Target, a lipocalin-like protein from Flavobacterium: MNLTGNWQGFYEYGSGYDLPYFGQRVNIKASITDTNGSFTGEIEEDDSVFSTKLNATIKGFVEDGFISFIKQYQKYPIISDDYSSIITYEDKTLEIEYEGILDENNNSIYGNWYIMTENNDEIASQGIWLLTKI

Starting antibody Fv, numbered sequentially along each chain: VH: QVQLVQSGAEVKKPGASVKVSCKASGYTFIDYFIHWVRQAPGQGLEWMGYIDILDGKAKYHQNFKDRVTMTRDTSISTAYMELSRLRSDDTAVYYCARAGQPFTPTGYFKYWGQGTTVTVSS VL: DIVMSQSPSSLSASVGDRVTITCKSSQSLFNSNLNLNLLAWYQQKPGKSPKLLIYWAKYLNSGVPDRFSGSGSGTDFTLTISSLQPEDFATYYCQQMRPPLTFGQGTKLEIK

Backbone model:
């Protein structure tokens, strides 16, 4: 299945996070362009906590029903110290690894995202994600 | 498992400086702020400031702004607090602490270093 | 600075007692974006680092016994120990989470 098109869904915080974040979902919309299993795209995230839209890019591949991509925020987001807003670092990026599977029967892709420890040998935190083609 | 391991006790004379280290392990060092909190003998807890590990910028409590410097070395996952022009009333246990949540400079302190006793006497 | 006032400053109690410690802030700690109160409670024993008990005013930190609970909102907060145990004799601090961060003066809990 070619992934080109518009997608909607969520990502969810999992292990490595305390309440209230554990189990919280962030709604996302994606626009994907797929050329022979190599794809790029843009994600808009709606952070319901701060009513703030964040934008990120994705780049990855799909092969034999396996999907792997990197989500990159072009400006590193951080919560302000009074918890009133999300502020960004203009010259820093944040990358998050996503992997999963293609479910053609439901026009969906889903799996896990994760952040590795500093030594890159264990998962420090992770969650789940789902996108459904519109 | 998250750990914060601080440098050992220091004895200093008035007018000197002290630099306390805090080595972090078990988590992604750049995702969390490190705060410094001190406690004089028989007294309560006093917040000194925090450092953003990602960019190295710090925010200091007004009472320490002229004398404290907070730094970090991300290559060895270590934060530092340096207090200059020491006075006898700077005698305290100095703690580093990590917030319980990533991506926020403010929060609760789920993990604390073991403390570093700094004694300032003539 | 937000002033945090704890009551009582010290208290004597027996094993098995229900203990209540209050904390009042000079400004509201309610954060409407998070729908949470910016308050934490710590236990500290002599010679030891503080230990987090309660975060966001009401959530129990992992590994903390469920006899500890936190309640309150806005400016008035309460830490409750439902049935005091011998290991609970310590000093308790509340802390507000908005810079510059401030702690209550502490409540020393002693065995009667």
């Amino acid at each position: 299945m070619n992934l080109t098109g518009n997608w909607q869904g969520f990502y969810e915080y999992g292990s490595g996070y305390d309440l209230p974040y554990f189990g919280q979902r962030v709604n996302i919309k994606a626009s994907i362009t797929d050329t022979n299993g190599s794809f790029t795209g843009e994600i808009e995230e709606d952070d319901s906590v701060f009513s703030t839209k964040l934008n990120a890019t994705i780049k990855g591949f799909v092969e034999d029903g396996f999907i792997s991509f990197i989500k990159q925020y072009q400006k590193y987001p951080i919560i302000s110290d009074d918890y009133s807003s999300i502020i960004t670092y203009e010259d820093k990026t944040l990358e998050i690894e996503y992997e999963g599977i293609l479910d053609e029967n439901n026009n969906s892709i889903y799996g896990n995202w994760y952040i590795m420890t500093e030594n890159n040998d264990e998962i420090a935190s992770q969650g789940i994600w789902l996108l459904t083609k519109i | 498992q998250v750990q914060l391991v601080q440098s050992g006790a220091e004895v200093k004379k008035p007018g000197a400086s002290v630099k306390v280290s805090c080595k972090a392990s078990g988590y992604t060092f750049i995702d969390y702020f490190i705060h410094w909190v001190r406690q004089a003998p028989g007294q309560g807890l006093e917040w000194m400031g925090y450092i953003d590990i990602l960019d190295g910028k710090a925010k200091y409590h007004q009472n320490f702004k002229d004398r404290v410097t907070m730094t970090r070395d991300t290559s060895i996952s270590t934060a530092y607090m340096e207090l200059s022009r020491l006075r006898s009333d700077d005698t305290a246990v100095y703690y580093c602490a990590r917030a319980g949540q990533p991506f926020t400079p403010t929060g609760y302190f789920k993990y604390w270093g073991q403390g570093t006793t700094v004694t300032v006497s003539s | 600075d937000i002033v945090m006032s704890q009551s009582p400053s010290s208290l004597s109690a027996s094993v098995g007692d229900r203990v209540t410690i209050t904390c009042k802030s000079s400004q509201s700690l309610f954060n409407s974006n998070l729908n949470l109160n910016l308050l934490a409670w710590y236990q500290q024993k002599p010679g030891k680092s503080p230990k987090l008990l309660i975060y966001w005013a009401k959530y129990l930190n992992s590994g903390v016994p469920d006899r500890f609970s936190g309640s309150g909102s806005g400016t008035d907060f309460t830490l409750t120990i439902s049935s005091l145990q011998p290991e609970d004799f310590a000093t308790y601090y509340c802390q507000q989470m908005r810079p510059p961060l401030t702690f209550g003066q502490g409540t020393k809990l002693e065995i009667k």

All structures and binding outcomes here were predicted computationally, and none was measured.

## Mutant 1: CDR-H1 and CDR-L1

Heavy-chain p.Thr28Val + light-chain p.Leu34Phe was predicted to be beneficial relative to the starting Fv and became the parent. Light-chain Leu34 had rested against target Phe50 and Tyr83; phenylalanine kept both and also reached target Pro20, Tyr21 and Val49. Heavy-chain Val28 gave up threonine's hydrogen bond to the target Met116 backbone and only grazed that region. The larger ring probably covered its hydrophobic patch better, although neither substitution was tested alone.

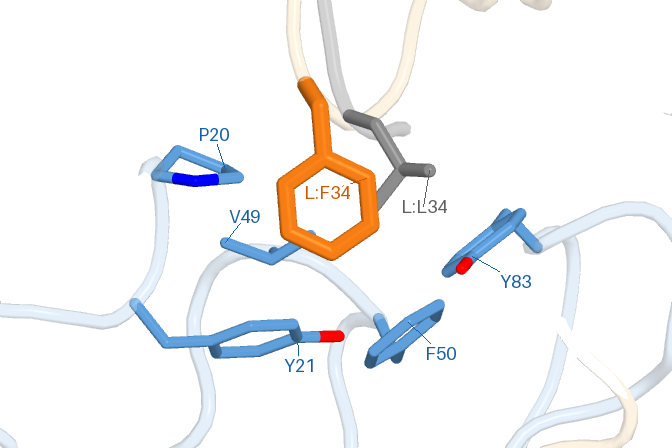
Light-chain p.Leu34Phe, with the old side chain gray, the new one orange, and target Pro20, Tyr21, Val49, Phe50 and Tyr83 blue. Each close-up shows one of several predicted models, with close polar atoms joined by dashes; the discussion ignores those that don't recur across predictions.

## Mutant 2: CDR-H2 and CDR-L3

Heavy-chain p.Tyr50Ala + light-chain p.Pro99Ala was predicted to be strongly deleterious and was dropped. In the parent, heavy-chain Tyr50 hydrogen-bonded to target Asp81, and light-chain Pro99 lay against the same residue. The mutant could not be placed reliably on the target, so its contacts were unknown. Two alanines plausibly left that aspartate with too little support.

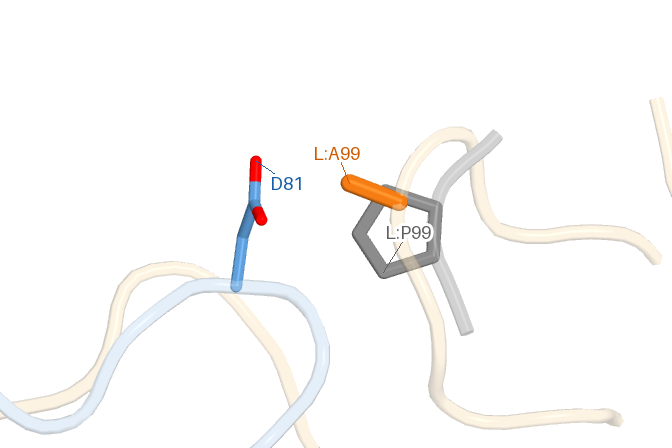
Light-chain p.Pro99Ala beside target Asp81.

## Mutant 3: CDR-L3

Light-chain p.Met97Phe, predicted to be strongly beneficial, was carried forward. Methionine had only brushed target Asp81, whereas phenylalanine settled against target Tyr83. A rigid aromatic side chain likely helped enclose that tyrosine, which several other light-chain residues already touched. The gain came despite the loss of a hydrogen bond from heavy-chain Thr104 to the target Ile79 backbone.

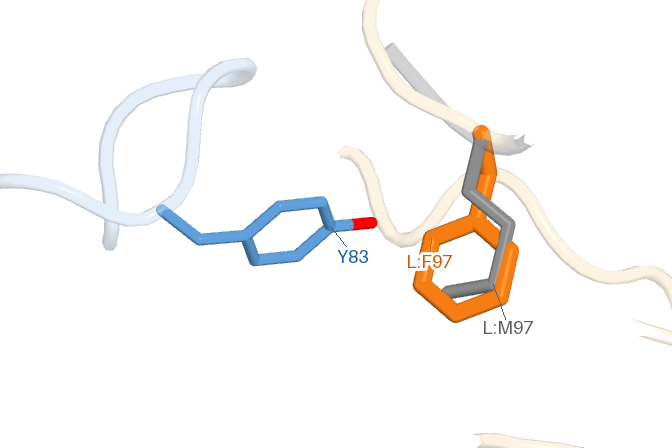
Light-chain p.Met97Phe beside target Tyr83.

## Mutant 4: CDR-H3 and CDR-L3

The prediction for heavy-chain p.Pro102His + light-chain p.Pro99His was strongly deleterious, and the parent stood. Heavy-chain His102 kept proline's contact with target Tyr17 and added a hydrogen bond to it, while light-chain His99 stayed against target Asp81. Elsewhere, heavy-chain Asp52 lost its packing against target Tyr89, and light-chain Asn31 its hydrogen bond to the target Asp82 backbone. One or both prolines may have held their loops in a shape that the wider interface needed.

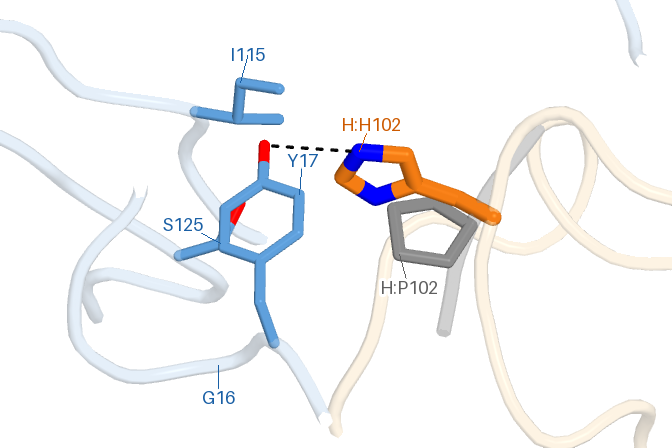
Heavy-chain p.Pro102His with target Gly16, Tyr17, Ile115 and Ser125.

## Mutant 5: CDR-L2

Light-chain p.Tyr59Phe was predicted to be deleterious and was not kept. The parent's tyrosine lay against target Leu19 and Pro20, but phenylalanine retained only Leu19. The two side chains differ by a single hydroxyl, which may have extended or positioned the ring, although no hydrogen bond from it to the target was seen.

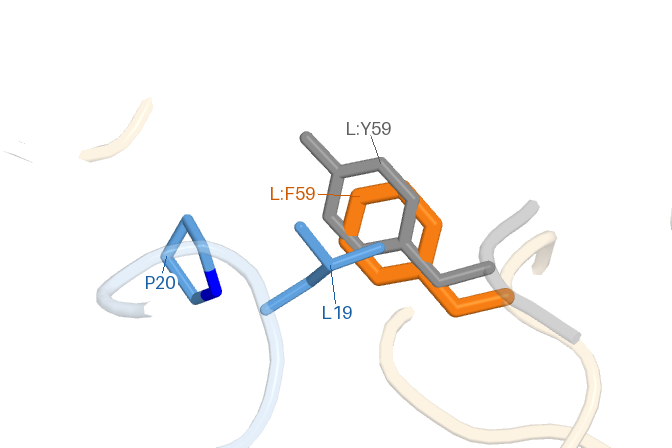
Light-chain p.Tyr59Phe next to target Leu19 and Pro20.

## Mutant 6: CDR-H1

A deleterious effect was predicted for heavy-chain p.Val28Asn, so valine stayed. Both side chains skimmed target Ile115 through Glu118, and only valine also reached target Ala124. Such faint contacts explained little, though a polar amide may have been a poorer match for this partly nonpolar edge.

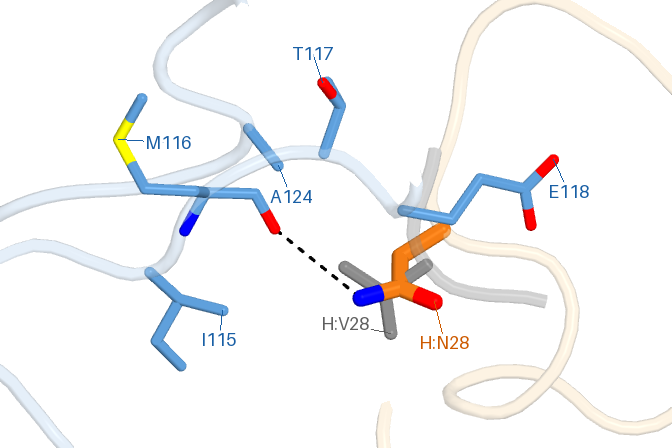
Heavy-chain p.Val28Asn with target Ile115, Met116, Thr117, Glu118 and Ala124.

## Mutant 7: CDR-H3 and CDR-L2

Heavy-chain p.Lys110Ala + light-chain p.Tyr59Leu was predicted to be highly deleterious and was set aside. In the parent, heavy-chain Lys110 formed a salt bridge with target Asp18, and light-chain Tyr59 covered the adjacent target Leu19 and Pro20. No dependable model of the mutant complex emerged. Alanine cannot pair with a carboxylate and leucine lacks a flat ring, so either substitution, or both, could have been responsible.

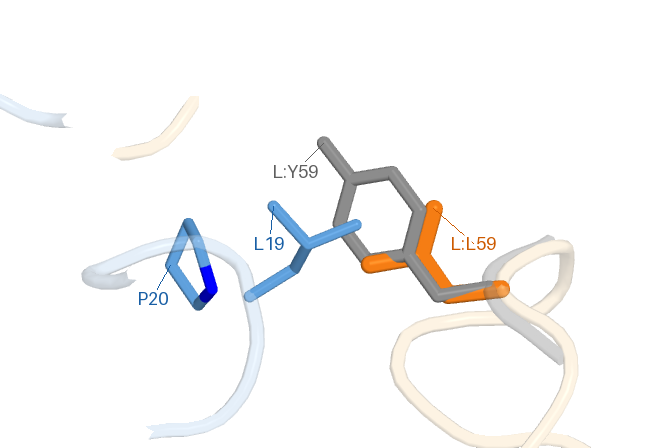
Light-chain p.Tyr59Leu next to target Leu19 and Pro20.

## Mutant 8: CDR-H3

Heavy-chain p.Tyr108Glu was predicted to be roughly neutral, which left the parent in place. Tyrosine had leaned on target Asp18 and hydrogen-bonded to it; glutamate instead put a second negative charge nearby. New packing may have offset the expected repulsion, since heavy-chain Asp55, Gln101 and Thr104 now pressed against target Tyr89, Asp18 and Tyr83, respectively.

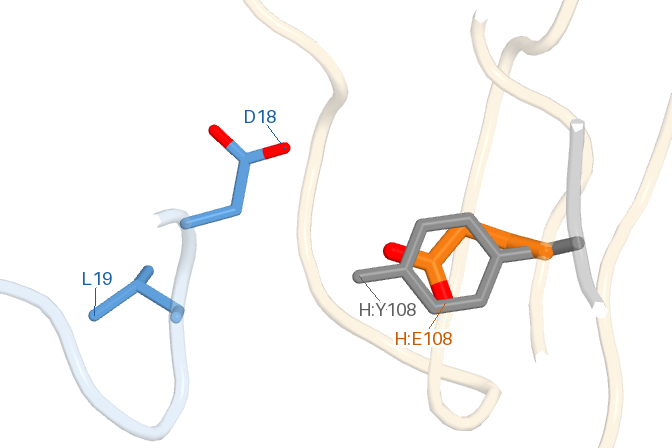
Heavy-chain p.Tyr108Glu near target Asp18 and Leu19.

## Mutant 9: two sites in CDR-H3

Together, heavy-chain p.Gly100Asp + p.Gly107Leu were predicted to be strongly deleterious, and neither was retained. Heavy-chain Gly100 had lightly touched target Gly16 and Asp18, and aspartate brought a like charge close to the latter. Heavy-chain Leu107 preserved the backbone hydrogen bond that glycine made to target Tyr83 in this parent, and added packing against target Asp81 and Tyr83. Charge repulsion, or the loss of backbone shapes open to glycine, may have outweighed those additions.

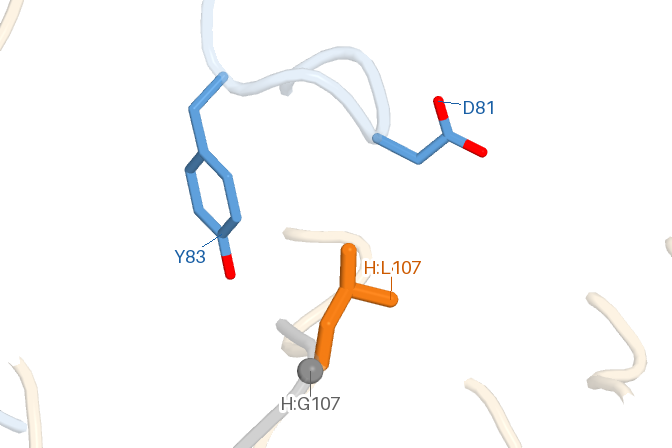
Heavy-chain p.Gly107Leu with target Asp81 and Tyr83.

## Mutant 10: CDR-H3 and CDR-L2

Heavy-chain p.Gly107Met + light-chain p.Tyr59Val was discarded after a strongly deleterious prediction. Heavy-chain Met107 kept the backbone hydrogen bond to target Tyr83 and also lay against it, while light-chain Val59 held target Leu19 but lost Pro20. Light-chain Asn31 and Tyr55 each lost a hydrogen bond to the target backbone, though light-chain Trp56 gained one. Added bulk at one site, a missing ring at the other, or both apparently unsettled their neighbours.

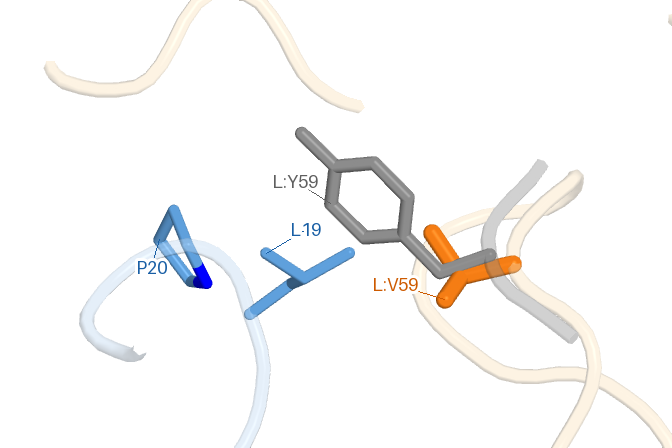
Light-chain p.Tyr59Val beside target Leu19 and Pro20.

## Mutant 11: CDR-H3 and CDR-L1

Heavy-chain p.Gly107Leu + light-chain p.Phe34Asn was predicted to be deleterious, and the parent was unchanged. Light-chain Asn34 made no lasting contact with the hydrophobic patch that phenylalanine had covered. Heavy-chain Leu107 kept its backbone hydrogen bond to target Tyr83 and packed against target Asp81, as heavy-chain Tyr50 ceased to do. Light-chain Asn31 also lost its hydrogen bonds to the target backbone. Uncovering the patch was a likely cost, but could not be separated from the effect of leucine.

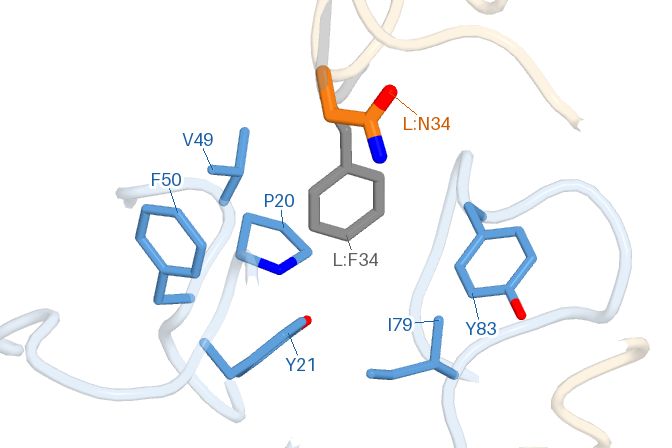
Light-chain p.Phe34Asn with target Pro20, Tyr21, Val49, Phe50, Ile79 and Tyr83.

## Mutant 12: CDR-L2

On its own, light-chain p.Tyr59His was predicted to be severely deleterious and was rejected. Tyrosine had contacted target Leu19 and Pro20, but the mutant complex was too uncertain for comparison. Histidine is aromatic yet smaller and more polar than tyrosine or phenylalanine, so this site seemed to need a broad nonpolar face.

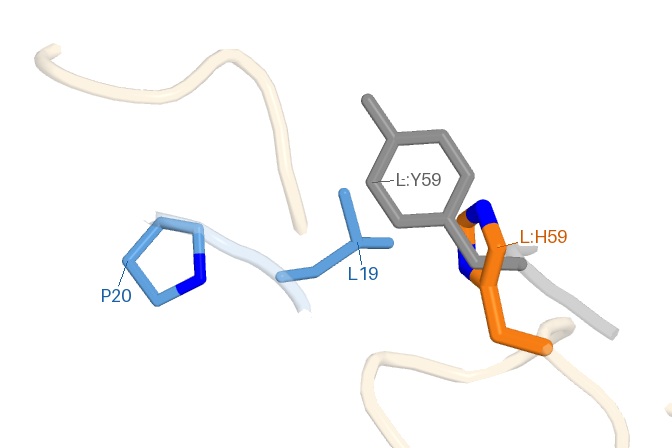
Light-chain p.Tyr59His near target Leu19 and Pro20.

## Mutant 13: CDR-L2

For light-chain p.Tyr59Met, the predicted effect was strongly deleterious, and tyrosine remained. Methionine kept target Leu19 and lost Pro20, just as phenylalanine had, so the contacts did not account for its larger penalty. Hydrophobicity alone appeared insufficient, perhaps because a flexible chain packed less well than a rigid ring.

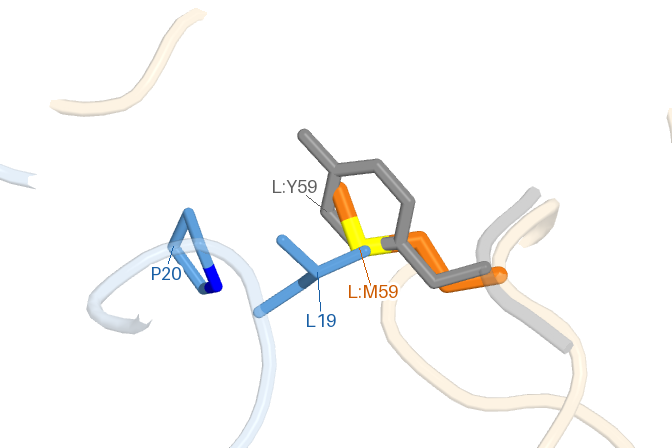
Light-chain p.Tyr59Met with target Leu19 and Pro20.

## Mutant 14: CDR-H1 and CDR-H2

Heavy-chain p.Asp31His + p.Asp52Val was predicted to be beneficial and replaced the parent. Heavy-chain His31 traded aspartate's hydrogen bond to target Tyr76 for packing against target Tyr76 and Leu94. Heavy-chain Asp52 had both packed against and hydrogen-bonded to target Tyr89; valine scarcely reached it, and heavy-chain Asp55 took over both roles. The new packing, or the removal of negative charge facing an acidic target, may have helped, but the contribution of each substitution was unresolved.

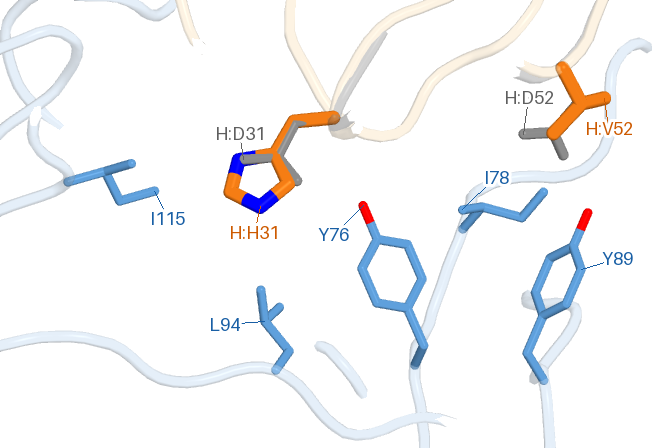
Heavy-chain p.Asp31His + p.Asp52Val with target Tyr76, Ile78, Tyr89, Leu94 and Ile115.

## Mutant 15: CDR-H3

Heavy-chain p.Gln101Trp, predicted to be deleterious, was not adopted. Glutamine had rested on target Tyr17 and hydrogen-bonded to the target Asp18 backbone. Tryptophan exchanged these for target Pro20, Tyr21 and Tyr83. The light chain already contacted those residues, so further packing there probably did not repay what was lost.

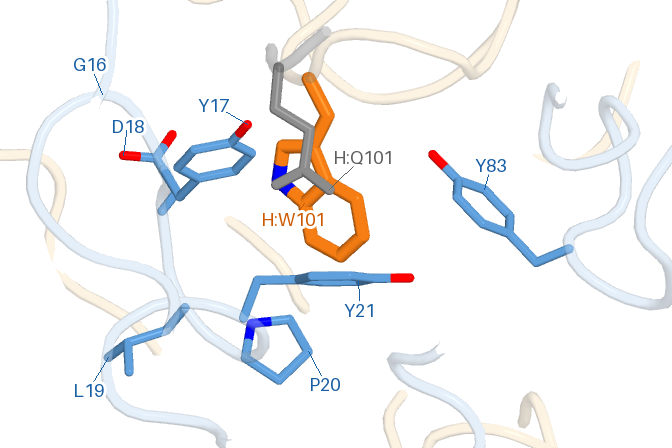
Heavy-chain p.Gln101Trp with target Gly16 through Tyr21 and Tyr83.

## Final design and predicted preferences

Mutant 14 was the best overall and was predicted to bind far better than the starting Fv. It carried heavy-chain p.Thr28Val + p.Asp31His + p.Asp52Val and light-chain p.Leu34Phe + p.Met97Phe.

Final Fv: VH: QVQLVQSGAEVKKPGASVKVSCKASGYVFIHYFIHWVRQAPGQGLEWMGYIVILDGKAKYHQNFKDRVTMTRDTSISTAYMELSRLRSDDTAVYYCARAGQPFTPTGYFKYWGQGTTVTVSS VL: DIVMSQSPSSLSASVGDRVTITCKSSQSLFNSNFNLNLLAWYQQKPGKSPKLLIYWAKYLNSGVPDRFSGSGSGTDFTLTISSLQPEDFATYYCQQFRPPLTFGQGTKLEIK

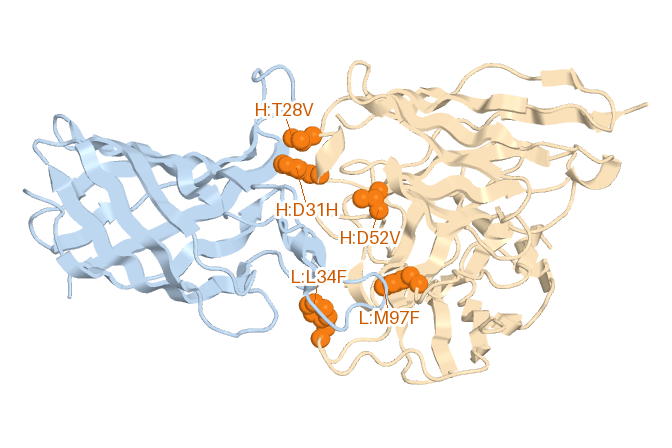
The whole final complex, with the target pale blue, the binder pale orange and the side chains that differ from the start as orange spheres.

The predictions favored aromatic packing around target Tyr83 and the target loop from Leu19 to Tyr21. Single substitutions supported phenylalanine at light-chain 97 and tyrosine at light-chain 59, while phenylalanine at light-chain 34 had support only from paired changes. On the target strands, the favored design set heavy-chain His31 and Phe103 against target Tyr76 and Leu94, although Phe103 was never varied.

The target's acidic residues appeared best served by hydrogen-bond donors and positive charges: heavy-chain Tyr50 and Lys59 at target Asp81, and heavy-chain Gln101 and Lys110 at target Asp18. Heavy-chain 108 tolerated glutamate, and heavy-chain 28 preferred valine to asparagine.

The predictions disfavored replacing light-chain Tyr59 or putting tryptophan at heavy-chain 101. On the evidence of paired substitutions, they also favored keeping heavy-chain Gly100, Pro102 and Gly107 and light-chain Pro99, since mutants with larger side chains there fared worse even when they gained contacts.